# Reading a Binder Interface on a LEA-2 Domain, One Substitution at a Time

Let's start with a phenylalanine. It sits on a loop of our target, a LEA-2 subgroup domain-containing protein from the crab apple Malus baccata, and a 91-residue minibinder gathers several side chains around it. Everything here is computed: the complexes are models, and each verdict on binding is a prediction taken from a model's score for the interface, not a measurement.

Target sequence: MDVQFGVKNTNFGHFKYGDGIVEFDYRGTKIGQTNVYEAHARALSTKKVDTSLYLSSNELKGNSQLASDISSGIILVTSTSRLEGKIHLIKVIEKRSAQLNCTMEIVLATQSVQNIVCK

Starting binder: NRFLDLMKRMIDYQEKNGSKEDKELAKIFKPIYKQLKKDEEEEPDDKEPYKEFEKQLERNENDPDAVYQLMKKKLKEGLKSPPQMFMQPPN

Folding the sequences together gives this model.
Amino acid sequence: MDVQFGVKNTNFGHFKYGDGIVEFDYRGTKIGQTNVYEAHARALSTKKVDTSLYLSSNELKGNSQLASDISSGIILVTSTSRLEGKIHLIKVIEKRSAQLNCTMEIVLATQSVQNIVCK
Amino acid sequence: NRFLDLMKRMIDYQEKNGSKEDKELAKIFKPIYKQLKKDEEEEPDDKEPYKEFEKQLERNENDPDAVYQLMKKKLKEGLKSPPQMFMQPPN
């Protein structure tokens, strides 16, 4: 299932970040993750990365609400991440982190995401 | 590139006409300008934050002091604010 994440950098310096992960949770249970590879978001720019979400059916089946969600055709998933990096502005380097906290709807029939809301 | 043009005009204006403090800050913006100009040549990141800020500057395009204050504010806010991460559907 395809999804995109972005790293929005509103600083005048480049944000260079290291390897990390995006974790996906279903009703409090971790159900999957995807890798974030080290990269940078240039000054005043957004770095966009296409990625794939793979859900573990074993982790899903452990929740008593699953039958209800399947019958509705939509699963609510929360994605979280914390990227550690540095802002490089001229000769000044400052440590910064970027955090992800989004809820999204997974449409089972099409295996697609919709209605993504991030805090 | 309208943003870079406005930035260059603001830097030149402050170097000639600014207070001692404003001239020193303009010297900080000059290498930032050079890096942003180089970045424009390399692409391919989404310039959404760049274009939003450009629109703010364009509203004040004939007032280099106003452009300067906006850029100074942006620099301070950027140093205080972390980068933001988000998710969206694929294109």
């Amino acid at each position: 299932m395809d999804v995109q994440f972005g790293v929005k950098n509103t600083n005048f310096g480049h944000f260079k970040y290291g390897d990390g992960i995006v974790e996906f949770d279903y009703r409090g249970t971790k159900i999957g993750q995807t890798n974030v590879y080290e990269a940078h978001a240039r000054a005043l720019s957004t770095k966009k990365v296409d990625t794939s979400l793979y859900l573990s059916s074993n982790e899903l089946k452990g929740n008593s609400q699953l039958a209800s969600d399947i019958s509705s055709g939509i699963i609510l998933v929360t994605s979280t991440s914390r990227l550690e990096g540095k802002i490089h502005l001229i000769k000044v380097i400052e440590k910064r982190s970027a955090q992800l906290n989004c809820t999204m709807e997974i449409v089972l029939a099409t295996q697609s995401v919709q209605n993504i809301v991030c805090k | 590139n309208r943003f870079l043009d406005l930035m260059k005009r603001m830097i030149d204006y402050q170097e000639k006409n600014g207070s001692k403090e404003d001239k020193e800050l303009a010297k900080i913006f000059k290498p930032i300008y050079k890096q942003l100009k180089k970045d424009e040549e390399e692409e391919p990141d989404d310039k959404e934050p760049y274009k939003e800020f450009e629109k703010q500057l364009e509203r004040n395009e004939n007032d280099p002091d106003a452009v300067y204050q906006l850029m100074k504010k942006k620099l301070k806010e950027g140093l205080k604010s972390p980068p933001q991460m988000f998710m969206q559907p694929p294109n």

That phenylalanine is target Phe12. In the starting model, binder helices 2 and 4 cover it with Phe29, Ile32, Lys74 and Leu75. Next door is a basic patch, target Arg42, Lys47 and Lys48, faced by acidic binder residues. Further along, the binder's one strand, residues 84 to 88, pairs with the target's first strand and lays side chains over a greasy surface. The starting design is our first baseline.

## 1. Met85Phe

We begin on the binder's strand. Met85 lies against target Phe5, Ser81, Leu83 and Leu100, and the substitution is Met85Phe.

What Met85Phe does, basically, is boost predicted binding, by a plain margin, so it becomes the baseline. Phe85 holds all four contacts and adds target Val7, Ala98 and Gln99. The likely reason is size: a larger, aromatic side chain covers more of this hydrophobic surface.

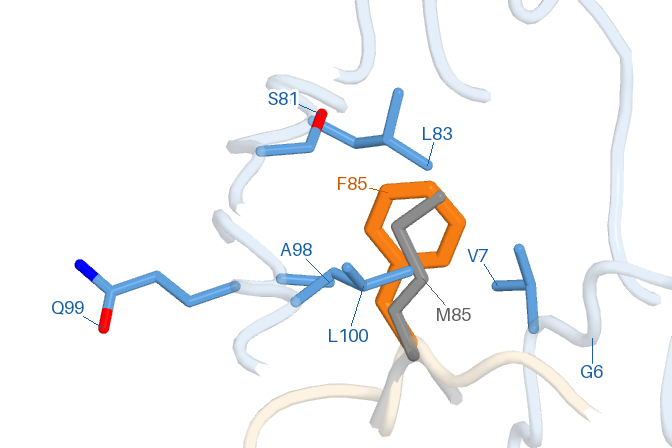
Close-up of Met85Phe with target Gly6, Val7, Ser81, Leu83, Ala98, Gln99 and Leu100; old side chain gray, new one orange, target residues blue. Throughout, dashed lines are the polar contacts of just the one model drawn; the text goes by what most predictions agree on, which may be fewer bonds.

## 2. Asp45Ile

Now the loop facing the basic patch. Asp45 hydrogen-bonds to the backbone of target Arg42 and touches Ser45, Thr46 and Lys47. The substitution is Asp45Ile.

The Asp45Ile variant shows poorer predicted binding, and the baseline stays put. Ile45 only grazes target Arg42, Leu44 and Ser45, and the nearby salt bridge from binder Glu42 to target Arg42 disappears too. Presumably a greasy side chain is a poor trade for an acidic one beside so much positive charge.

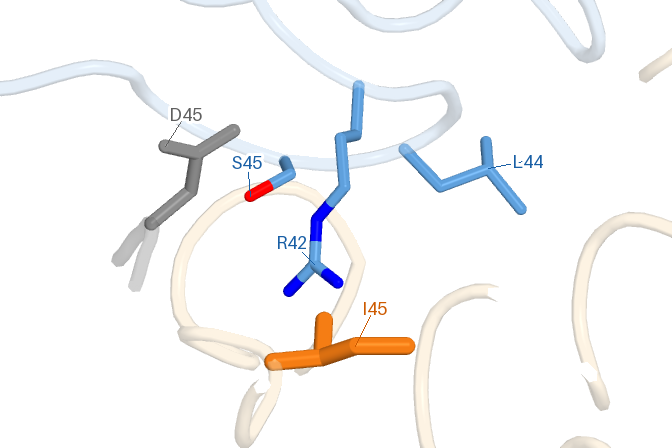
Close-up of Asp45Ile with target Arg42, Leu44 and Ser45.

## 3. Met87Ile

Back to the strand. Met87 reaches into a pocket of target Val3, Phe5, Phe24, Leu100, Cys102, Met104 and Ile116. The substitution is Met87Ile.

The model has the Met87Ile variant engaging the target about as strongly as the baseline does, so we don't carry it forward. Ile87 gives up Met104 and keeps the other six contacts. One hydrophobic side chain stands in for another, which probably explains the tie.

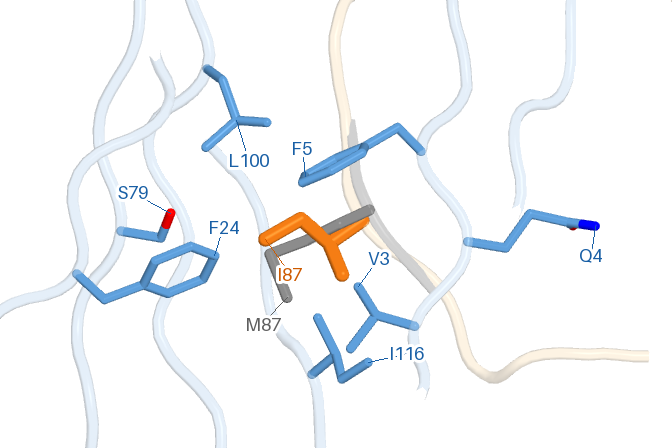
Close-up of Met87Ile with target Val3, Gln4, Phe5, Phe24, Ser79, Leu100 and Ile116.

## 4. Met71Gln

On helix 4, Met71 rests on target Phe12. The substitution is Met71Gln.

Met71Gln vs. the baseline, predicted binding: a large advantage to the baseline, which stands. Gln71 turns to target Leu89 and Ile90, and its side chain hydrogen-bonds to the backbone of Ile90 and Lys91. Those new bonds evidently don't compensate; my inference is that a polar side chain is a poor substitute for a greasy one next to Phe12.

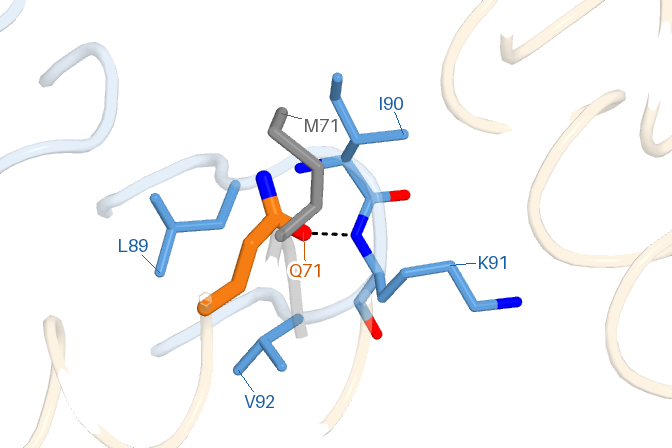
Close-up of Met71Gln with target Leu89, Ile90, Lys91 and Val92.

## 5. Lys74Gln

One turn along the same helix, Lys74 also lies against target Phe12. The substitution is Lys74Gln.

What Lys74Gln does to predicted binding is strengthen it, plainly, and this mutant is the new baseline. Gln74 stays on Phe12, and its side chain gains a hydrogen bond to the backbone of target Thr10. So a neutral polar side chain seems to suit this spot, where it can touch the ring and bond to the loop at once.

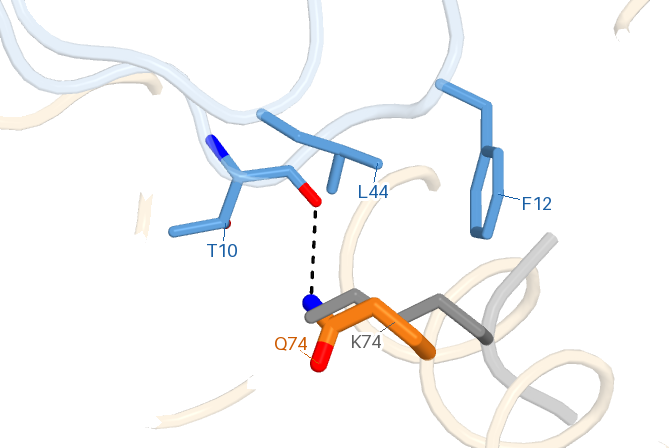
Close-up of Lys74Gln with target Thr10, Phe12 and Leu44.

## 6. Leu75Glu

Right beside it, Leu75 is another of the residues covering target Phe12. The substitution is Leu75Glu.

What Leu75Glu does, basically, is reduce predicted binding, and the baseline is unchanged. Glu75 still touches Phe12, so the contact survives but its character changes: a charge now sits against an aromatic ring, which is the likely cost.

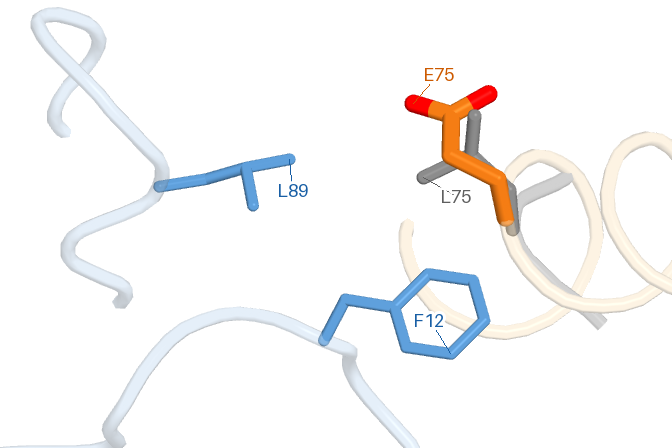
Close-up of Leu75Glu with target Phe12 and Leu89.

## 7. Leu75Lys and Phe86Ile

Two substitutions at once. Leu75 we know, on target Phe12. Phe86, on the strand, pairs backbone to backbone with target Gly6, while its side chain covers Gly6, Thr46 and Cys118. The substitutions are Leu75Lys and Phe86Ile.

The double variant shows poorer predicted binding, so the baseline holds. Lys75 touches Phe12 and Leu89; Ile86 keeps the backbone pairing but loses Thr46 and Cys118. A charge by Phe12 and a smaller side chain on the strand could each hurt, and this mutant can't separate them.

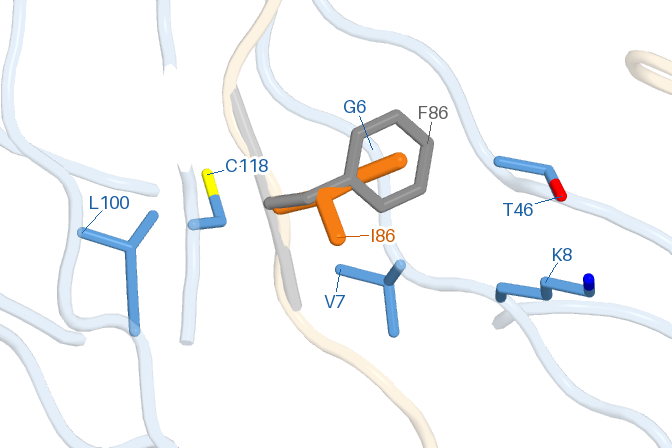
Close-up of Phe86Ile with target Gly6, Val7, Lys8, Thr46, Leu100 and Cys118.

## 8. Pro31Tyr and Glu52Tyr

Pro31, on helix 2, sits against target Ile90. Glu52, on helix 3, just skims target Lys8. The substitutions are Pro31Tyr and Glu52Tyr.

In the model, this variant engages the target less strongly than the baseline does, and we leave it behind. Tyr31 remains on Ile90, Tyr52 finds no lasting partner, and binder Phe29 slips off target Phe12. The contacts don't tell us which substitution is to blame.

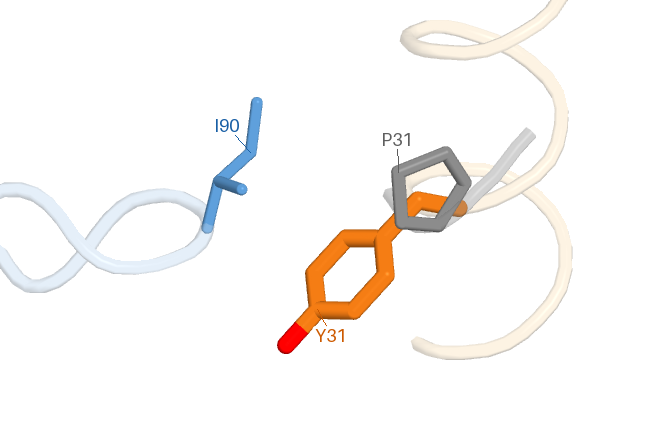
Close-up of Pro31Tyr with target Ile90.

## 9. Leu79Ile and Met87Ile

Met87Ile returns, now in a baseline carrying Gln74, where Met87 touches target Val3, Phe5, Phe24, Leu100, Cys102 and Met104. With it comes Leu79Ile, near the end of helix 4, where the residue's backbone hydrogen-bonds to target Arg96.

The pair vs. the baseline, predicted binding: a plain advantage to the variant, which becomes the baseline. Ile79 keeps its backbone bond, and Ile87 swaps Met104 for Ile116. Met87Ile alone was roughly neutral earlier, but in a different background, so the gain can't be assigned to either substitution, and the contacts barely explain it.

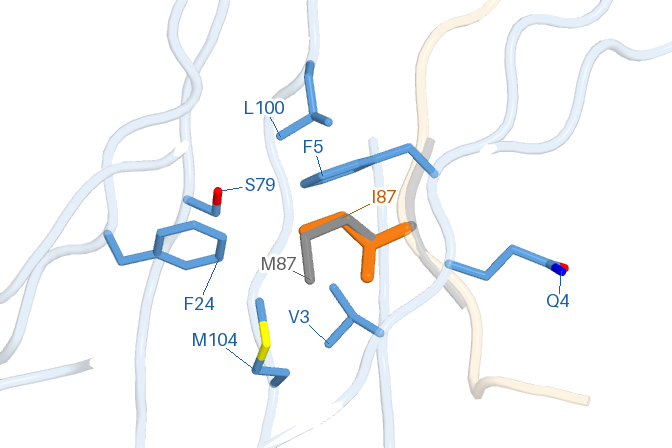
Close-up of Met87Ile with target Val3, Gln4, Phe5, Phe24, Ser79, Leu100 and Met104.

## 10. Pro89Ala

Just past the strand, Pro89 leans on target Ile116. The substitution is Pro89Ala.

What Pro89Ala does to predicted binding is leave it about as it was, and the baseline stays. The smaller Ala89 makes only fleeting contact with target Gln4, Val113 and Ile116. Trimming this side chain costs little, which suggests it contributes little.

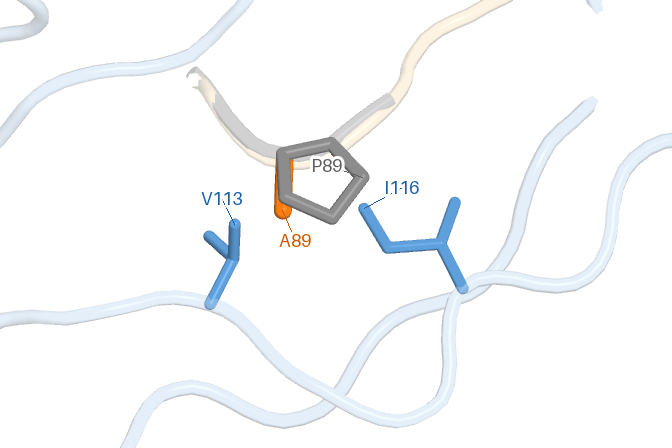
Close-up of Pro89Ala with target Val113 and Ile116.

## 11. Phe86Tyr

Phe86 again, this time alone, with its side chain on target Gly6, Thr46 and Cys118. The substitution is Phe86Tyr.

What Phe86Tyr does, basically, is leave predicted binding about where it was; the baseline doesn't move. Tyr86 keeps the backbone pairing with Gly6 and the contacts with Gly6 and Cys118, losing only Thr46. The aromatic ring is still there, and that may be what counts.

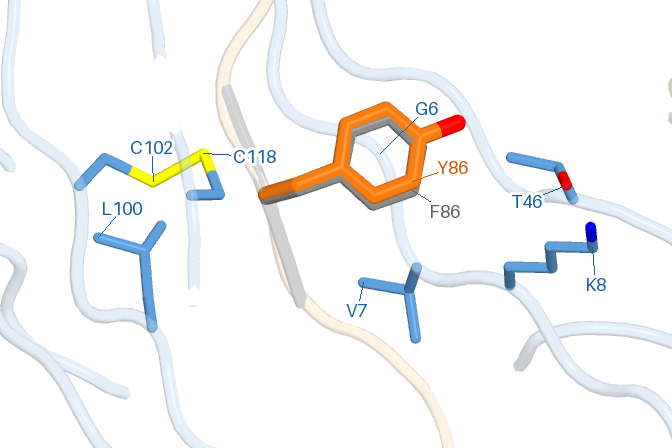
Close-up of Phe86Tyr with target Gly6, Val7, Lys8, Thr46, Leu100, Cys102 and Cys118.

## 12. Pro83Met

Pro83 leads into the strand, touching target Phe15 and Arg96. The substitution is Pro83Met.

The Pro83Met variant shows much poorer predicted binding, so the baseline stands. Yet Met83 touches more than proline did: target Asn9, Phe15, Ile87 and Ala98. Elsewhere, binder Met7 leaves target Phe12 and binder Phe85 leaves target Val22. Those losses look modest, and the contacts don't really account for so large a drop.

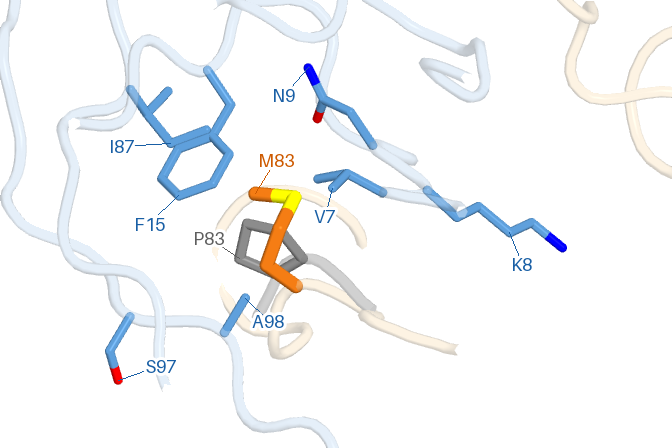
Close-up of Pro83Met with target Val7, Lys8, Asn9, Phe15, Ile87, Ser97 and Ala98.

## 13. Asp46Trp and Leu75Asp

Asp46, in the loop by the basic patch, forms a salt bridge with target Lys47. Leu75 is on target Phe12 as before. The substitutions are Asp46Trp and Leu75Asp.

By prediction, this variant engages the target far less strongly than the baseline does, and the baseline remains. Trp46 finds no steady contact, so the salt bridge is gone. Asp75 leaves Phe12 for target Ile90, with side-chain hydrogen bonds to the backbone of Ile90 and Lys91. Losing a charge pair and a greasy contact together plausibly hurts, in shares we can't divide.

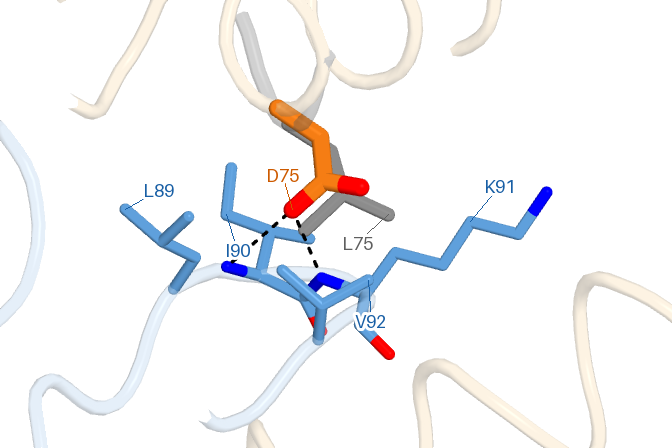
Close-up of Leu75Asp with target Leu89, Ile90, Lys91 and Val92.

## 14. Lys47Gln and Ile87Leu

Binder Lys47 sits awkwardly close to target Arg42, like charge near like, and also touches Ser45. Ile87 fills its pocket on target Val3, Phe5, Phe24, Leu100, Cys102 and Ile116. The substitutions are Lys47Gln and Ile87Leu.

The pair vs. the baseline, predicted binding: roughly a tie, and the baseline is kept. Gln47's side chain hydrogen-bonds to the backbone of target His40 and Arg42, but salt bridges from binder Glu40 and Asp46 vanish. Leu87 keeps only Val3, Phe5 and Cys102. Gains and losses may simply cancel.

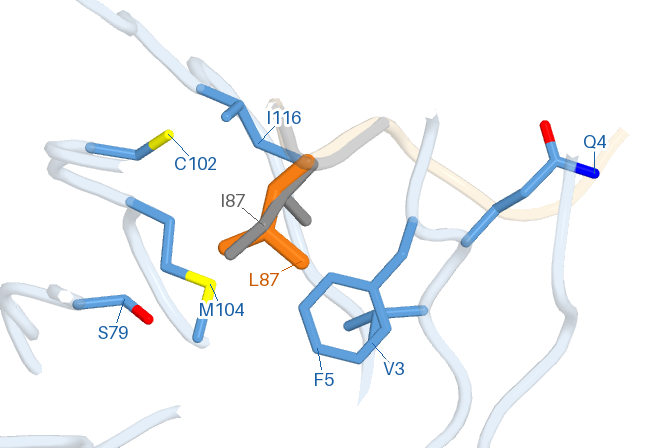
Close-up of Ile87Leu with target Val3, Gln4, Phe5, Ser79, Cys102, Met104 and Ile116.

## 15. Phe86Met

A third look at Phe86, on target Gly6, Thr46 and Cys118. The substitution is Phe86Met.

What Phe86Met does to predicted binding is weaken it, and by a lot; the baseline stays. Met86 keeps the backbone pairing, but its side chain holds only Cys118, and neighboring Ile87 loses target Val3, Phe24 and Leu100. Since tyrosine was tolerated here, the missing aromatic ring is a reasonable suspect.

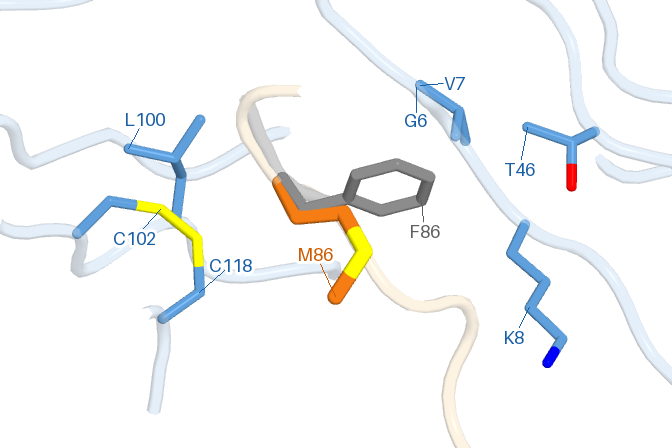
Close-up of Phe86Met with target Gly6, Val7, Lys8, Thr46, Leu100, Cys102 and Cys118.

## 16. Leu36Lys and Phe53Tyr

Leu36, on helix 2, lightly brushes target Phe12, Arg42 and Ala43. Phe53, on helix 3, lies against target Phe12 and Leu44. The substitutions are Leu36Lys and Phe53Tyr.

What this pair does, basically, is cut predicted binding sharply, so we return to the baseline. Lys36 grazes Ala43 and Ser45, while Tyr53 keeps Leu44 but loses Phe12. Bringing positive charge near a basic patch is a likely problem, though the tyrosine may share the blame.

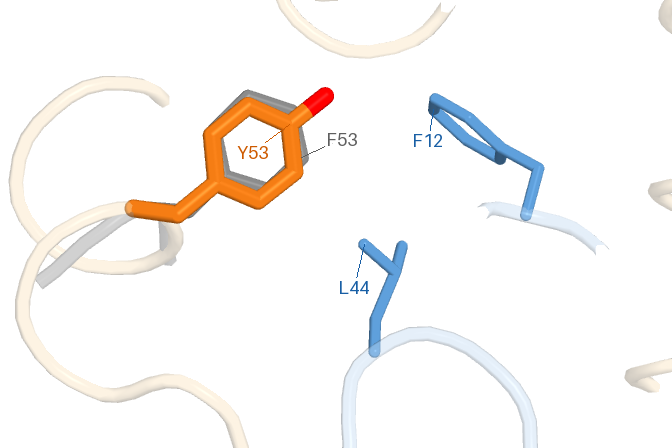
Close-up of Phe53Tyr with target Phe12 and Leu44.

## 17. Phe29Ile and Gln74Tyr

Both residues attend to target Phe12: Phe29 from helix 2, and Gln74 from helix 4 with its side-chain hydrogen bond to the backbone of Thr10. The substitutions are Phe29Ile and Gln74Tyr.

The double variant shows much poorer predicted binding, and the baseline survives. Ile29 has no steady contact, and Tyr74 stays on Phe12 but loses the bond to Thr10. Less aromatic cover and one hydrogen bond fewer fit the result, without telling us which matters more.

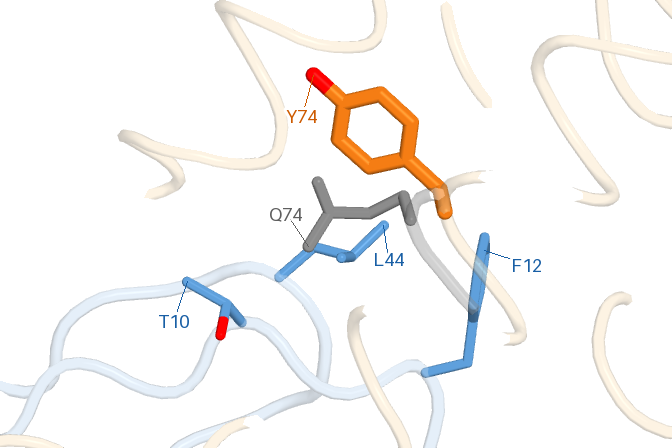
Close-up of Gln74Tyr with target Thr10, Phe12 and Leu44.

## The design we end with

The overall best is the mutant from the ninth round, carrying Met85Phe, Lys74Gln, Leu79Ile and Met87Ile. It is predicted to bind far better than the starting design.

Final binder: NRFLDLMKRMIDYQEKNGSKEDKELAKIFKPIYKQLKKDEEEEPDDKEPYKEFEKQLERNENDPDAVYQLMKKQLKEGIKSPPQFFIQPPN

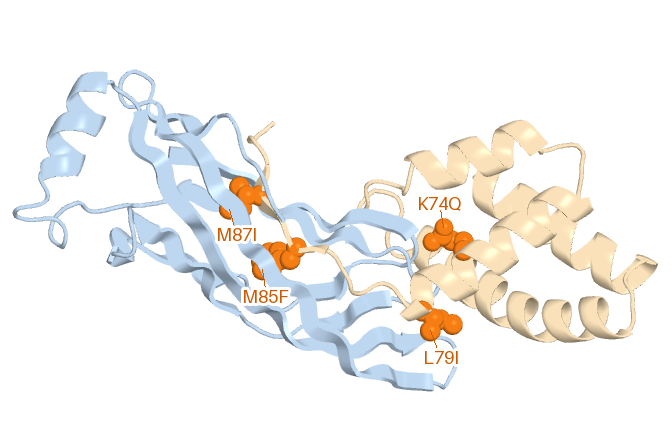
The whole final complex, target pale blue and binder pale orange, with side chains that differ from the start as orange spheres.

## What this target wants from a binder

Around target Phe12, the predictions favor greasy side chains at binder positions 71 and 75. Glutamine at 71 does badly, and every charged residue tried at 75 sits in a weaker mutant, though only glutamate was tested alone. Position 74 is the exception: glutamine, touching Phe12 and bonding to Thr10, beats lysine. Phe29 and Phe53 look worth keeping, but they were only changed alongside other residues.

On the strand, the predictions favor a large aromatic at 85 and an aromatic at 86, where phenylalanine and tyrosine score alike and methionine falls far behind. Position 87 needs to be hydrophobic but seems relaxed about which: methionine, isoleucine and leucine all appear without a clear penalty. Pro83 is best left alone, for reasons the contacts don't show, while Pro89 tolerates trimming.

Facing target Arg42, Lys47 and Lys48, the predictions favor acidic side chains. Replacing Asp45 with isoleucine hurts by itself; the cases for keeping Asp46 and for avoiding a lysine at 36 are weaker, because each rests on a double mutant. Leu79Ile also remains open, since it was never tried alone.

So the things to avoid are charge against Phe12, greasy replacements for acids at the basic patch, and loss of the ring at 86. And a new contact or hydrogen bond is no guarantee: several of the weaker mutants gained some too.